# Refining a nanobody against a transposase zinc-binding protein

The target is a bacterial transposase zinc-binding domain-containing protein, or possibly one domain of it.

Target sequence: MATTLEALKAARTDYFRAHWENEELIMEPHCACGEELDEDYYCGSCRRTCNCRFVLCEDARSLEVMQKFIHGNPDFRDFRADVLAGGVED

Starting nanobody, numbered sequentially along the chain: QVQLQESGGGLVEAGGSLRLSCLGSGLIFGLKSVGWFRQAPGKEREFVASISIFTDSTNYADSVKGRFTISRDNAKNTVYLQMSSLKPEDTAVYYCAGLTYRERPVWGQGTQVTVSS

All structures and effects described here come from computation, not from experiment.

## CDR3 and the acidic loop

The first mutant is Y101F. In the starting binder, Y101 lies against target E28 and P29 and hydrogen-bonds to the backbone of L37. If Y101F is introduced, binding is predicted to improve. F101 keeps E28 and P29 and adds target D38 and E39, while binder R102 takes over the bond to L37. Removing the hydroxyl may let the ring and the arginine settle better against this loop. This mutant becomes the baseline.

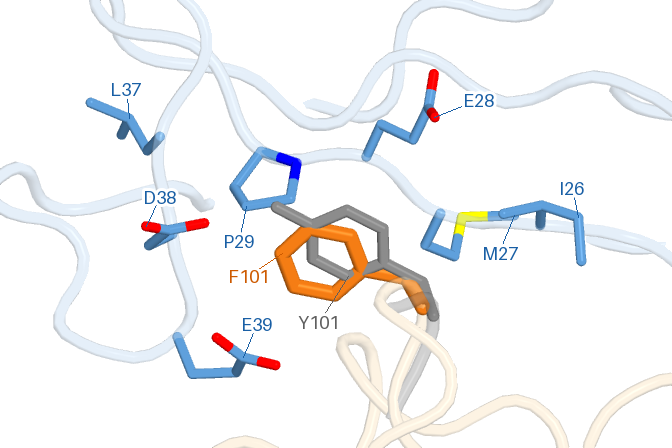
Y101F beside target E28, P29 and L37 to E39, with the old side chain gray, the new one orange and target residues blue. Throughout, dashed lines are the polar contacts of just the one model drawn; some don't hold up in repeat predictions, and the text doesn't count them.

## CDR1, CDR2 and the hydrophobic patch

I53W enlarges a CDR2 residue that rests on target F69. The predicted effect on binding is neutral. W53 still reaches only F69, so its extra bulk apparently finds nothing more to cover. The baseline stays.

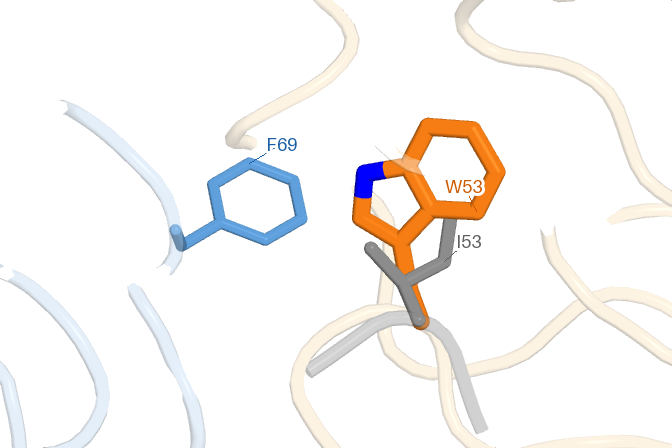
I53W next to target F69.

F29L alters a CDR1 residue nestled among target F16, V55, M66, F69, I70, F76 and F79. With leucine in place, the binder is expected to hold the target about as before. L29 loses V55, M66 and I70 but keeps the phenylalanines, which suggests that a smaller hydrophobic side chain can suffice. The mutation is not kept.

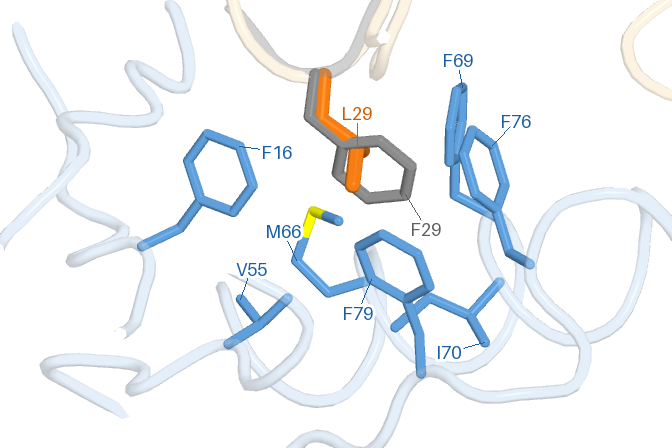
F29L among target F16, V55, M66, F69, I70, F76 and F79.

F29I+G30I+F54Y changes that same residue, a glycine that grazes target F16, M27 and Y41, and a ring that sits on target L25, M27, M66 and F69. The outcome for predicted engagement is essentially no change. I29 stays in the patch, I30 meets F16 and Y54 adds V65, but binder L27 loses F16 and I53 loses F69. Gains and losses may cancel, and the baseline stands.

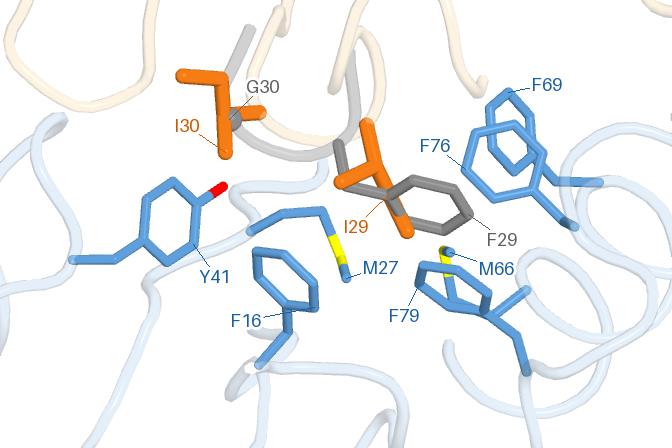
F29I and G30I with target F16, M27, Y41, M66, F69, F76 and F79.

F29I alone replaces the ring in the phenylalanine-rich patch. Evaluated computationally, it neither helps nor hurts binding. I29 gives up target V55 and I70 and gains M27, again suggesting that the site needs hydrophobic bulk more than an aromatic ring. It is not adopted.

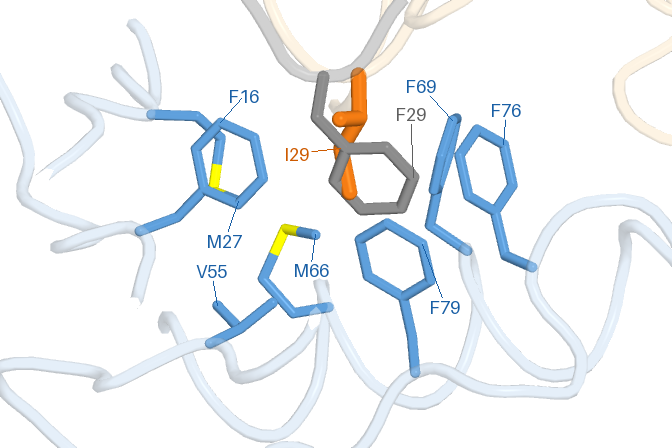
F29I with target F16, M27, V55, M66, F69, F76 and F79.

## Across the binding loops

L27D+R102Y replaces a leucine lying on target F16, Y41 and F79, and an arginine that bonds to the target's L37 backbone and pairs with D38. The model says this greatly weakens the interface, and the mutant is dropped. No reliable bound arrangement emerges, so there are no new contacts to read. Losing a positive charge and adding a negative one could be costly against an acidic target, but the two effects cannot be separated.

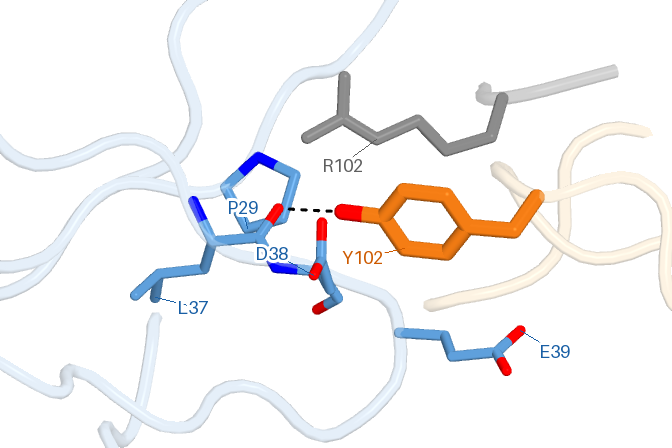
R102Y near target P29, L37, D38 and E39.

G30A+F54Y+F101S changes the glycine near target Y41, the CDR2 ring on L25, M27, M66 and F69, and the CDR3 ring on E28, P29, D38 and E39. If these are introduced, the predicted verdict is severe impairment. A30 makes little contact and Y54 keeps the old partners, while S101 only brushes target I26, M27 and E28. Binder R102 also loses its bond to L37. The missing ring at 101 is the likeliest cause, though it is not tested alone. The baseline is unchanged.

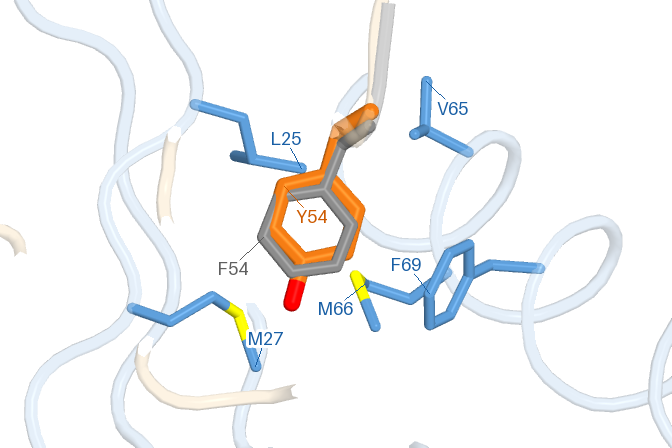
F54Y with target L25, M27, V65, M66 and F69.

F54Y+R104L pairs the same CDR2 mutation with replacement of an arginine that forms a salt bridge to target E39. The predicted effect is unfavorable. Y54 again keeps its partners, but L104 hardly reaches E39. Since F54Y also appears in a neutral mutant, the lost charge pair is the more plausible explanation. Neither mutation is kept.

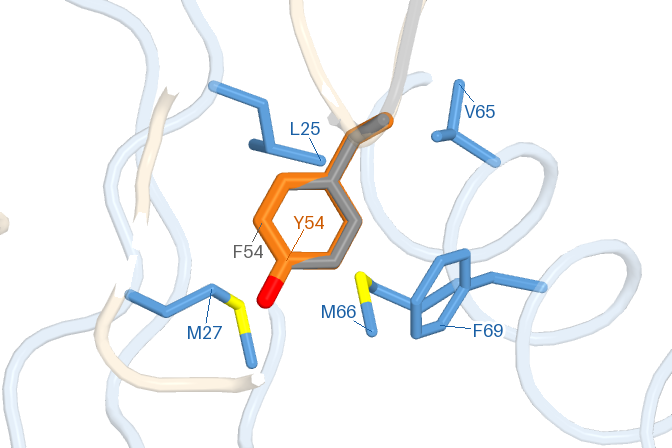
F54Y against target L25, M27, V65, M66 and F69.

G30I+L99R changes the glycine that skims target F16, M27 and Y41, and a CDR3 leucine with no lasting target contact. With both in place, the binder is predicted to bind more tightly. I30 rests on target P29, E39 and Y41, and R99 forms a salt bridge with E24. Filling unused space and complementing an acid could each help, but neither is isolated. Both join Y101F in the new baseline.

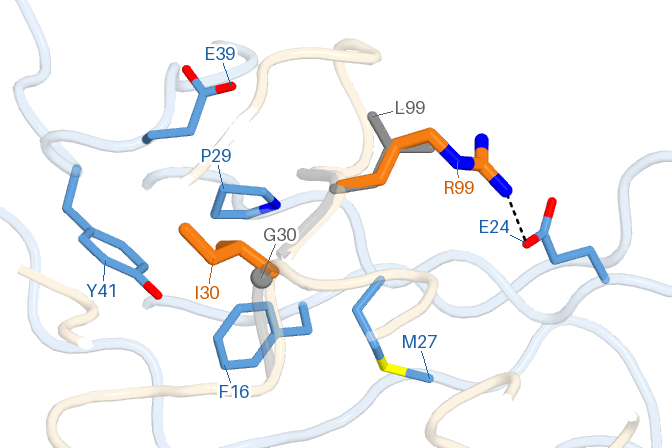
G30I and L99R with target F16, E24, M27, P29, E39 and Y41.

L27W+K32Y+T100H replaces a leucine on target Y41 and F79, a lysine that touches I26 and pairs with E24, and a threonine hydrogen-bonded to E39. The outcome for predicted engagement is a large loss, with no dependable model of the complex. Three bulky rings may crowd the interface while displacing useful polar groups. The baseline stays.

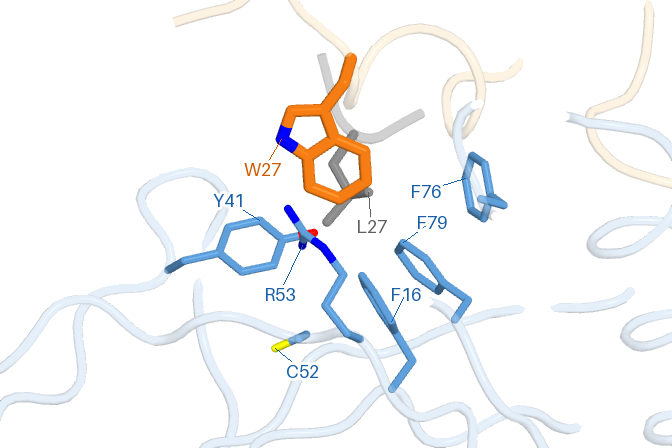
L27W near target F16, Y41, C52, R53, F76 and F79.

F29S+T100K+F101K changes the ring in the hydrophobic patch, the threonine bonded to target E39 and the ring on target E28 and P29. Evaluated in the model, it hurts binding badly and is discarded. No convincing bound position is found. Added positive charge apparently cannot make up for removing two large nonpolar side chains, although the individual contributions are unknown.

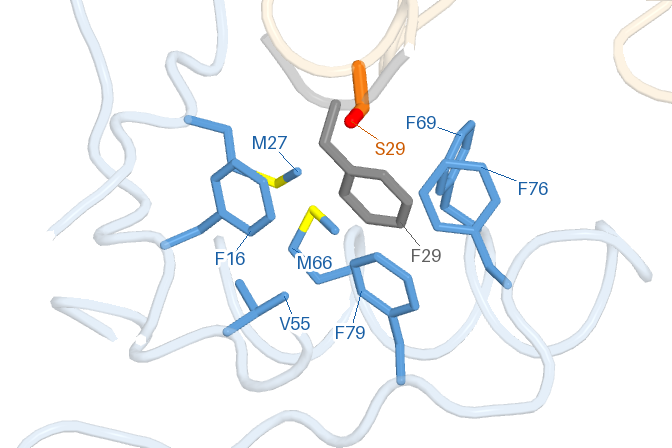
F29S among target F16, M27, V55, M66, F69, F76 and F79.

F29I returns on the current baseline, where binder F29 touches target F16, M27, M66, F69, I70, F76 and F79. The model says the interface is about as strong as before. I29 loses only I70, and the neighboring binder I30 shifts from target P29 and Y41 toward F16. The two isoleucines seem able to share the space without net benefit, so F29 remains.

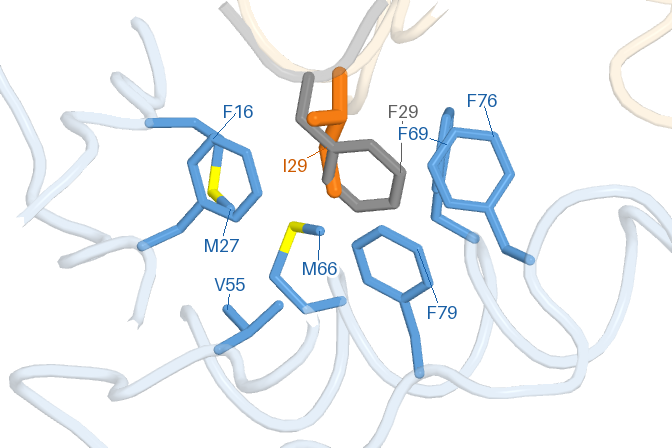
F29I beside target F16, M27, V55, M66, F69, F76 and F79.

## The acidic loop and its surroundings

I53V+F101Y+R102K changes the isoleucine on target F69, the ring spanning E28, P29, D38 and E39, and the arginine bound to L37 and D38. If these are introduced, binding is predicted to suffer. V53 keeps F69 and K102 keeps the D38 salt bridge, but the L37 bond passes to Y101, which loses D38. That rearrangement may be the cost, though no single mutation can be blamed. The mutant is set aside.

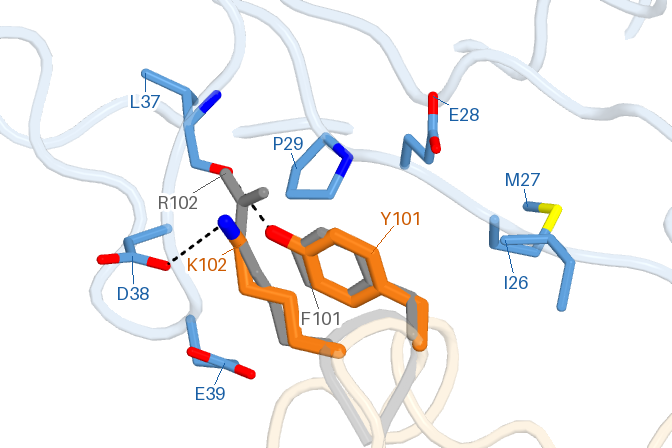
F101Y and R102K with target I26 to P29 and L37 to E39.

L27F+K32L+F101V replaces the leucine on target Y41 and F79, the lysine paired with E24, and the ring over E28 and P29. The predicted effect is strongly unfavorable, and the binder has no trustworthy placement. Losing a charge partner and the broad ring at 101 together is a plausible reason. The baseline holds.

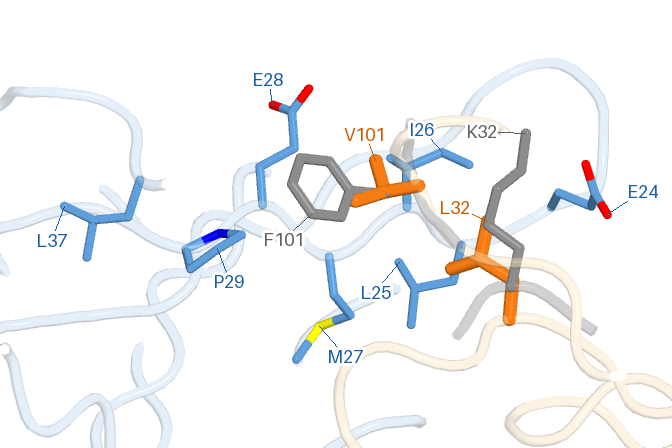
F101V and K32L near target E24 to P29 and L37.

F101Y alone restores the hydroxyl to the ring that contacts target E28, P29, D38 and E39. With this change, the binder is expected to bind more loosely. Y101 bonds to the target's L37 backbone, while binder R102 loses that bond and its contact with E39. This mirrors the first mutant and suggests that, in this setting, the two side chains compete for L37. F101 stays.

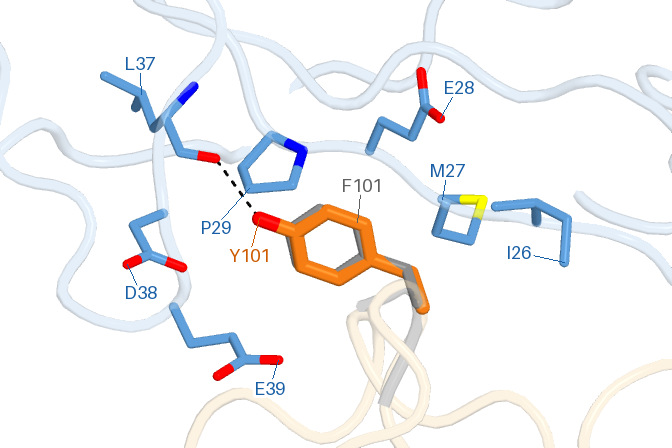
F101Y with target I26 to P29 and L37 to E39.

L27D+F29I+F101Y changes the leucine on target Y41 and F79, the ring in the hydrophobic patch and the ring beside the acidic loop. The outcome for predicted engagement is an improvement, and this mutant becomes the baseline. D27 hydrogen-bonds to target Y41, and I29 contacts F16, M27, F76 and F79. Y101 bonds to the backbones of both L37 and E39, and this time binder R102 also holds L37. Meanwhile, binder R99 loses its salt bridge and I30 loses target P29 and Y41.

Alone, F29I is neutral and F101Y unfavorable, while L27D has appeared only in a much poorer mutant with R102Y. The gain may therefore come from the new bond to Y41, from a joint adjustment of the loops, or from both.

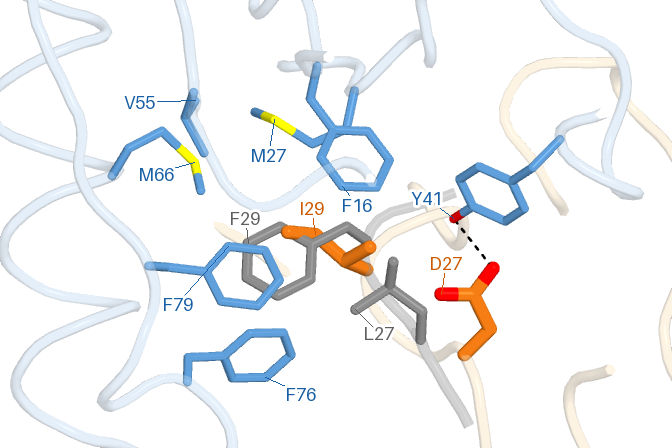
F29I and L27D with target F16, M27, Y41, V55, M66, F76 and F79.

T100L+Y101S replaces the threonine bonded to target E39 and the tyrosine that covers E28 and P29 and bonds to L37 and E39. Evaluated computationally, it hurts binding severely. L100 scarcely meets E39, and S101 only grazes target I26, M27 and E28. New salt bridges from binder K32 to target E21 and from R99 to E24 apparently cannot replace the lost packing and hydrogen bonds. The mutant is not kept.

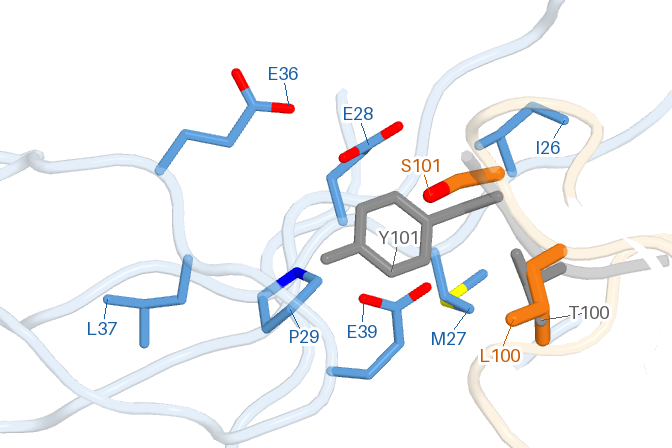
Y101S and T100L with target I26 to P29, E36, L37 and E39.

## The interface as a whole

The best design overall is the starting nanobody with L27D+F29I+G30I+L99R, position 101 having returned to tyrosine. Its interface is modelled with confidence, and it is predicted to bind far better than the start.

Final sequence: QVQLQESGGGLVEAGGSLRLSCLGSGDIIILKSVGWFRQAPGKEREFVASISIFTDSTNYADSVKGRFTISRDNAKNTVYLQMSSLKPEDTAVYYCAGRTYRERPVWGQGTQVTVSS

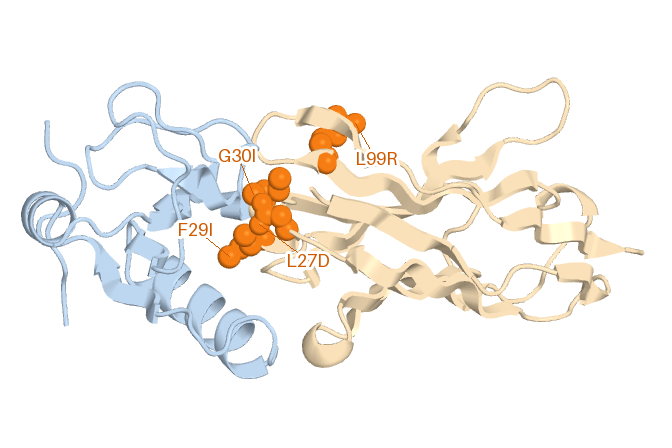
The final complex, with the target pale blue, the binder pale orange and side chains that differ from the start as orange spheres.

The predictions favor a binder that covers the target's hydrophobic patch with nonpolar side chains. Binder position 29 accepts phenylalanine, leucine or isoleucine, supported by I28 on target F76 and an aromatic ring at 54 on L25, M27, M66 and F69. Extra bulk at 53 brings no benefit. Around the patch, binder D27 bonds to target Y41, and framework N74 and N77 bond to the stretch from F69 to D75.

At the acidic loop, the predictions favor an aromatic ring at binder position 101, with the choice of phenylalanine or tyrosine depending on the other mutations present. They also favor keeping T100 for its hydrogen bond to target E39, and R102 and R104 for their salt bridges to D38 and E39. I30 and R99 help as a pair, though most of their initial contacts do not persist.

The changes to avoid are loss of the ring at 101, removal of the positive charge at 32, 102 or 104, replacement of T100, and serine at 29. Each appears only in combinations with poorer predicted binding, so these are cautions about groups of mutations more than firm rules for single residues.